Q: The target is WbnJ, an O-antigen biosynthesis glycosyltransferase from Escherichia coli.

Its sequence: MSLRILDMISVIMAVHRYDKYVDISIDSILNQTYSDFELIIIANGGDCFEIAKQLKHYTELDNRVKIYTLEIGQLSFALNYAVTKCKYSIIARMDSDDVSLPLRLEKQYMYMLQNDLEMVGTGIRLINENGEFIKELKYPNHNKINKILPFKNCFAHPTLMFKKDVILKQRGYCGGFNSEDYDLWLRILNECPNIRWDNLSECLLNYRIHNKSTQKSALAYYECASYSLREFLKKRTITNFLSCLYHFCKALIK

The starting 63-residue minibinder: MSFPRLYAKFKRNGRNPEFEREYEELKRKHRESLRRKYGGSPDYKFIEESYDEFLRMFDEALK

Modelled complex:
């Protein structure tokens, strides 16, 4: 594969509601210092045609923007659909309510090339509904990811940049309600233990927290427990057993 | 031209006069683009510091 083709990025974004944050999020991608990308927007859910209509002007203003509709309003399904539309072998994630810092794509891709990585995330800066900084969150480096991941998510999903083939080998996202990303990482770890993945210590995305009080439900904990059980049944290691036990115990305790 | 493409050229051919000219032009172009797009933003100082750090990291990658 030529180096020029590998230098192009497909950015994927699912939009299930057109709100005041969507334009900020799209603009943060369109204004990246690394300009060699396409932006794949999946308008999804019951309002998908109206959302696509409201966003159509972006395709007229910037030929890198492509919009598709999907009536199924589930993130995993929308992301899988987005992957099928990606022209390039490098995919970058973006949520419709976050803000990518201007150097995100260029820094992440540079780091991926320098370290021969298949997947790279970053830290995040938490922001409130008004865009005001709250705090930073950072994620484990390559030395710790494989050890921690069976017990705790090690990536901020909206920050990820990864080779398309990594996702295709795993047959995409499998769905779920709360942890579609963690499910995928567990499957990758089990099937591809030599995966070259890492996190930049720098925070390159502003992650918006909405003022919605949500108690963690037992379903969210049991969802993670079901993923760990599946991985243990696929590969009967001590680590996978302990992961399964850990997540079920967490779910029982609340 | 981008920093990842310039890095790829460095890995193939090392540093030469053409590389140095492209590197200086790329730095100027990026700084001007950031100033034009974000110069009025309350976050501009943070963005500028992030860019300066990136340039330091890039210089280390060239060693």

Where does the binder sit?

A: Its three helices cover a site around target Pro102, Leu103, Glu106, Lys107 and Met110, extending to Thr33, Tyr34 and Asp7. All structures and binding outcomes here are computed, not measured.

Q: What does Arg12Lys + Glu53Asp do to binding?

A: Predicted binding is about unaltered. Binder position 12, in helix 1, stops grazing target Leu3, and position 53, in helix 3, no longer sits near the like-charged target Glu202. The starting design stays.

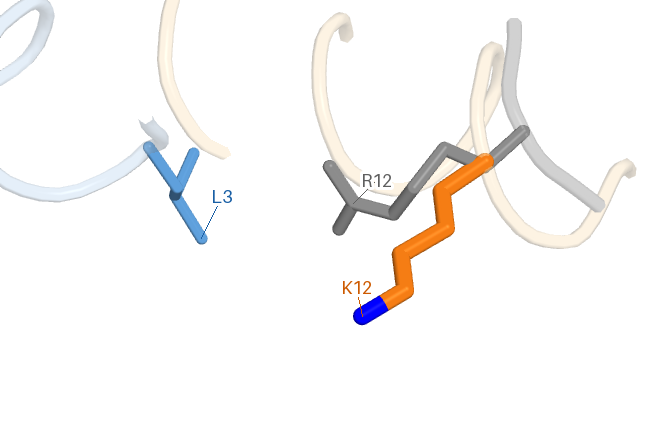
Arg12Lys near target Leu3, with the old side chain gray, the new one orange and target residues blue. The close-ups each come from a single predicted structure, whose polar contacts are dashed; the description keeps to bonds found in a majority of the models.

Q: Is Phe46Trp + Phe58Arg tolerated?

A: No, predicted affinity drops sharply. In helix 3, Phe46 rests against target Leu101 and Arg125, and Phe58 against target Met110. The mutant has no reliable placement; extra bulk or charge on a greasy patch could be responsible.

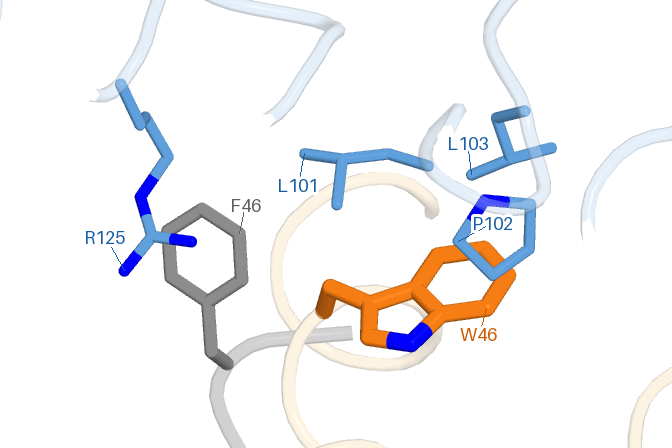
Phe46Trp overlaid on the earlier pose, near target Leu101 and Arg125.

Q: Does binding rise after Tyr38Thr + Phe46Gln?

A: No, it is predicted to fall steeply. Tyr38, in helix 2, covers target Pro102. Making it and Phe46 smaller and more polar probably removes useful packing, but the mutant's pose is too uncertain to tell.

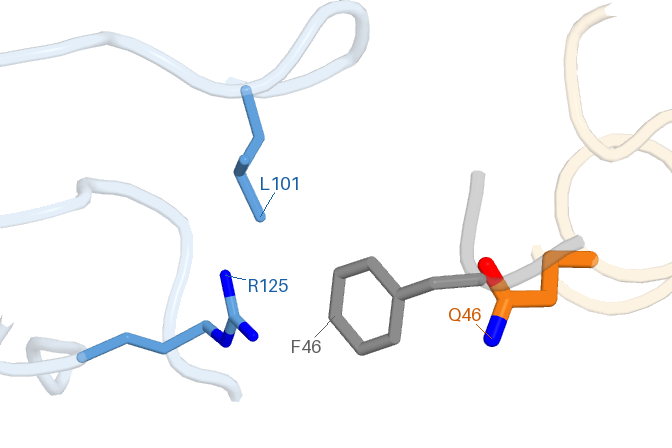
Phe46Gln overlaid on the earlier pose, beside target Leu101 and Arg125.

Q: How does His30Thr change affinity?

A: It is predicted to raise it greatly, giving the best design so far. In helix 2, histidine touches target Thr33 and hydrogen-bonds to target Glu106; threonine keeps only the Thr33 contact. The smaller side chain may fit more easily, though the contacts hardly explain so large a gain.

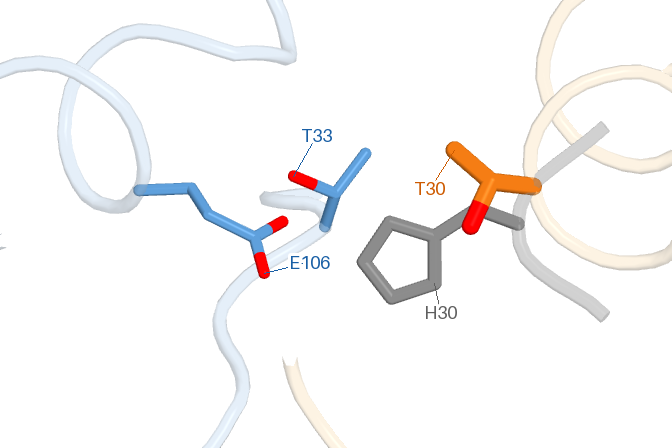
His30Thr with target Thr33 and Glu106.

Q: With Thr30 kept, what is the effect of Leu34Met + Ser50Gln?

A: Predicted binding suffers badly, and no dependable pose emerges. Leu34, in helix 2, lies against target Thr33 and Pro102, while Ser50, in helix 3, hydrogen-bonds to target Lys107 and Glu202. Either longer replacement might crowd the interface.

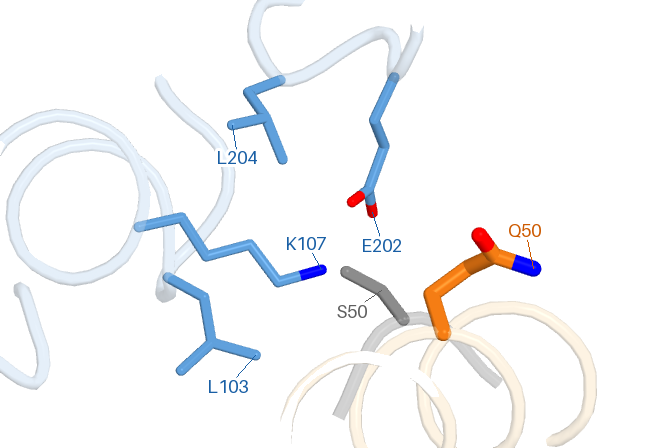
Ser50Gln overlaid on the earlier pose, near target Lys107 and Glu202.

Q: Is Arg5Tyr tolerated?

A: Yes, predicted affinity even improves, so the swap is kept. This helix 1 position trades a salt bridge with target Asp36 for packing against target Leu6, suggesting that the bridge is dispensable.

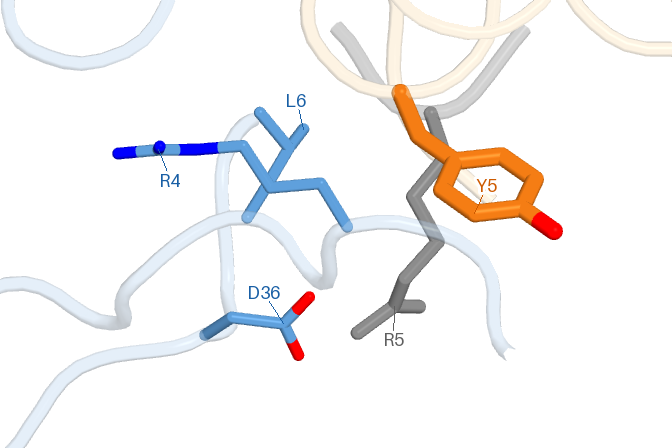
Arg5Tyr with target Arg4, Leu6 and Asp36.

Q: Does binding rise after Arg12Glu + Lys37Leu?

A: No, modelled binding falls. Binder position 12 still just brushes the target's N-terminus, and position 37, in helix 2, still meets target Asn31, but Phe46 loses target Arg125. Leucine may suit that polar asparagine less well, though neither swap is isolated.

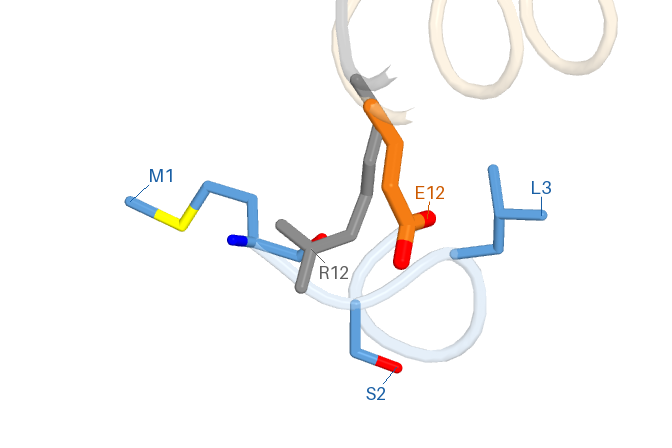
Arg12Glu near target Met1, Ser2 and Leu3.

Q: How does Ala8Arg + Ser50Asp change affinity?

A: It is expected to raise it, and both swaps carry forward. In helix 1, Ala8 touches target Leu6, whereas Arg8 forms a salt bridge with target Asp7, hydrogen-bonds to target Tyr109 and lies against target Leu113. Asp50 exchanges serine's hydrogen bonds for a salt bridge with target Lys107 and contact with target Leu103, despite the target's acidic Glu202 nearby. Either new charge pair could account for the gain.

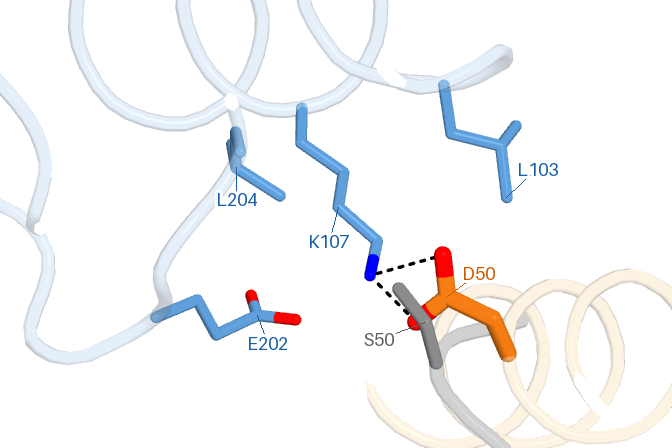
Ser50Asp with target Leu103, Lys107 and Glu202.

Q: What does Pro4Tyr do to binding?

A: Predicted binding suffers greatly. Pro4, early in helix 1, nestles against target Tyr34 and Tyr109. Tyrosine keeps both and reaches target Leu113 and Asp7, hydrogen-bonding to the latter. However, binder Tyr5, Tyr7 and Arg8 all lose packing, so the ring may displace its neighbours.

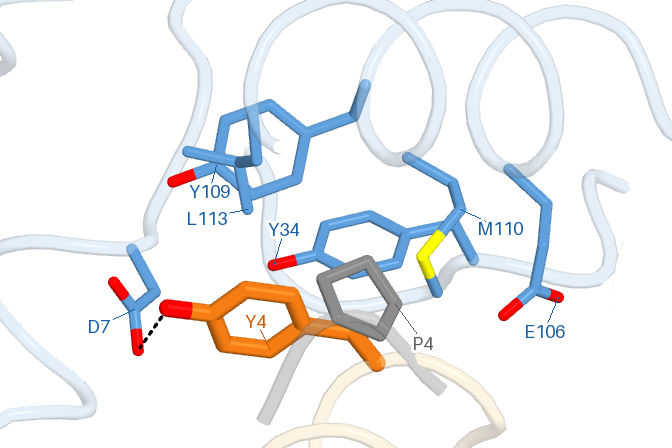
Pro4Tyr among target Asp7, Tyr34, Tyr109 and Leu113.

Q: Is Tyr5Arg + Asn13Tyr tolerated?

A: Yes, with predicted affinity about unchanged, so the best design so far stands. Tyr5 now lies against target Leu3; arginine instead bridges to target Asp36 while touching the like-charged target Arg4, effects that may offset each other. Binder position 13, in helix 1, makes no lasting contact either way.

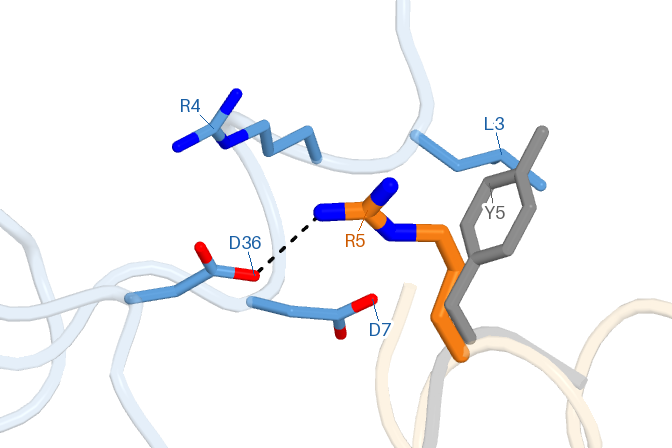
Tyr5Arg with target Leu3, Arg4 and Asp36.

Q: Does binding rise after Phe3His?

A: No, it is predicted to fall. Phe3, in helix 1, holds target Glu106 through packing and a backbone hydrogen bond. With histidine the binder shifts, and the residue merely grazes target Asn115. The larger, greasier ring may help seat this end of the helix.

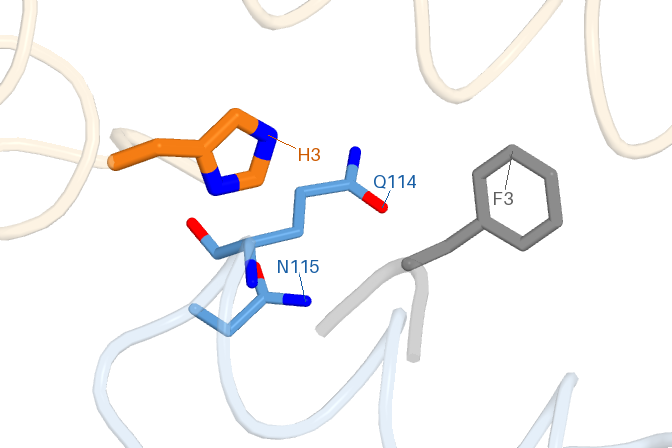
Phe3His near target Gln114 and Asn115, with the old binder overlaid on the new pose.

Q: How does Leu34Ala change affinity?

A: It is expected to lower it sharply. Alanine loses leucine's contact with target Thr33. Binder Thr30 also leaves Thr33, Ser2 leaves target Tyr34, and Phe3 loses its backbone hydrogen bond. New packing by binder Pro4 and Met57 apparently cannot compensate.

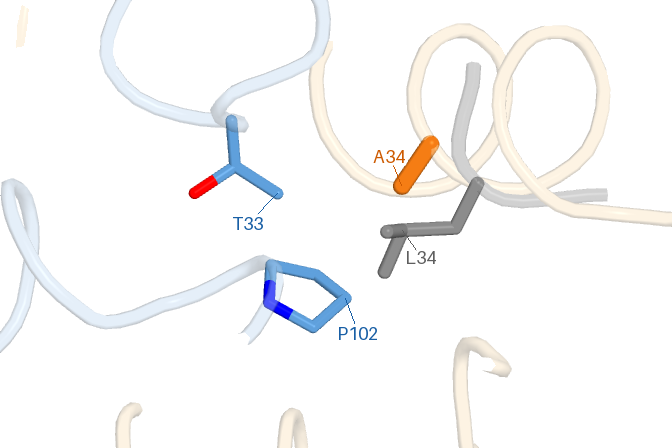
Leu34Ala with target Thr33 and Pro102.

Q: What is the effect of Leu34Asn?

A: Computed binding suffers severely. Asparagine only skims target Thr33, the binder moves, and the same Thr30 and Phe3 contacts disappear. Since asparagine is close to leucine in size, this position seems to need hydrophobicity as well as reach.

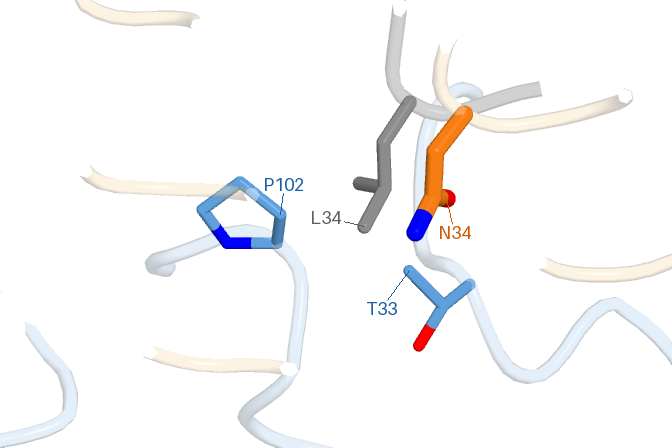
Leu34Asn with target Thr33 and Pro102.

Q: Is Tyr5Arg + Met57Lys tolerated?

A: Yes, and predicted affinity improves, making this the best design so far. Met57, in helix 3, has no steady partner, while lysine forms a salt bridge with target Glu202. Binder position 5 moves from target Leu3 to target Arg4, without the Asp36 bridge. Lys57 is the likelier contributor, since the other mutant carrying Tyr5Arg is neutral, but it never appears alone.

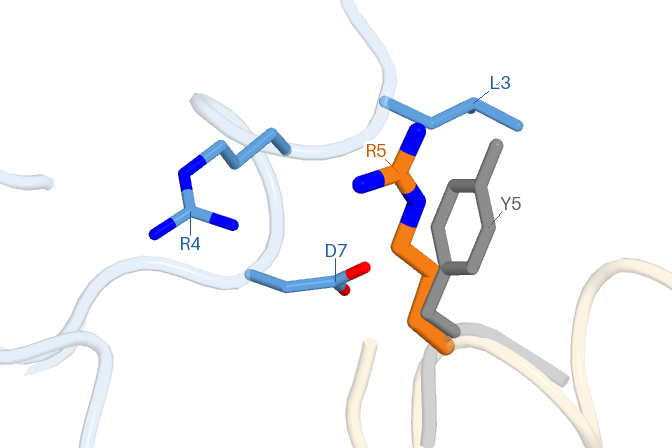
Tyr5Arg with target Leu3, Arg4 and Asp7.

Q: Does binding rise after Tyr7Leu?

A: No, modelled binding falls. Both side chains reach from helix 1 to target Met110 and Gln114, so the contacts leave the loss unexplained. A flat ring may cover that surface better.

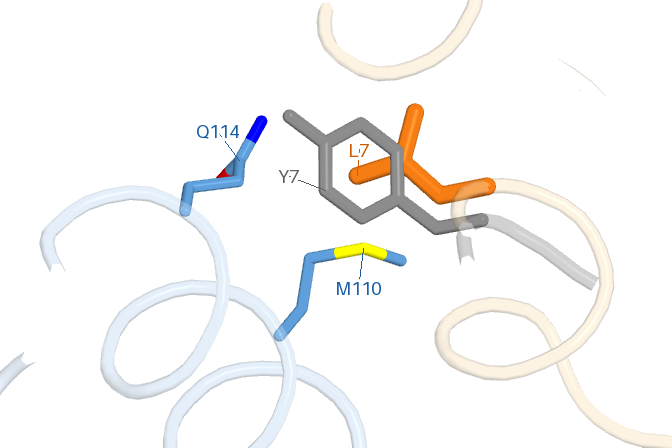
Tyr7Leu with target Met110 and Gln114.

Q: Which design is best overall?

A: The one carrying Ala8Arg + His30Thr + Ser50Asp + Met57Lys, with position 5 back at arginine. It has a confidently modelled interface and is predicted to bind far better than the start.

Its sequence: MSFPRLYRKFKRNGRNPEFEREYEELKRKTRESLRRKYGGSPDYKFIEEDYDEFLRKFDEALK

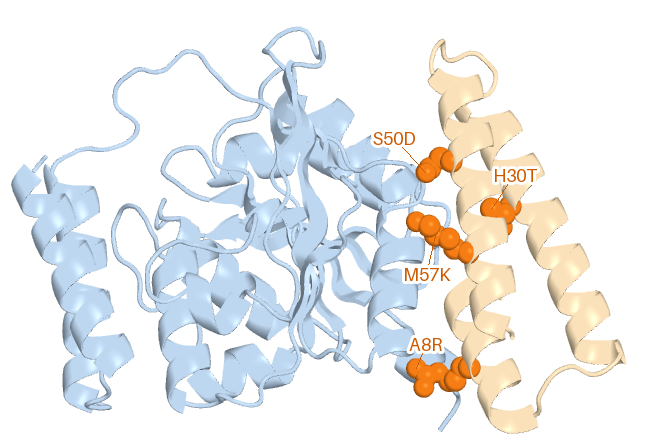
The final complex, with the target pale blue, the binder pale orange and side chains that differ from the start as orange spheres.

Q: What does this target want from a binder?

A: The predictions favor snug packing flanked by complementary charges. The clearest preferences are small Thr30 and hydrophobic Leu34 on target Thr33, compact Pro4 against target Tyr34 and Tyr109, and aromatic Phe3 and Tyr7 on target Glu106 and Met110 respectively.

Paired swaps, which are less conclusive, favor binder Arg8, Asp50 and Lys57 opposite target Asp7, Lys107 and Glu202. They also support keeping binder Lys37 and the aromatic Tyr38, Phe46 and Phe58. Position 5 accepts arginine or tyrosine.

The predictions argue against a bulky ring at binder position 4, histidine at 3 or 30, leucine at 7, and a small or polar side chain at 34.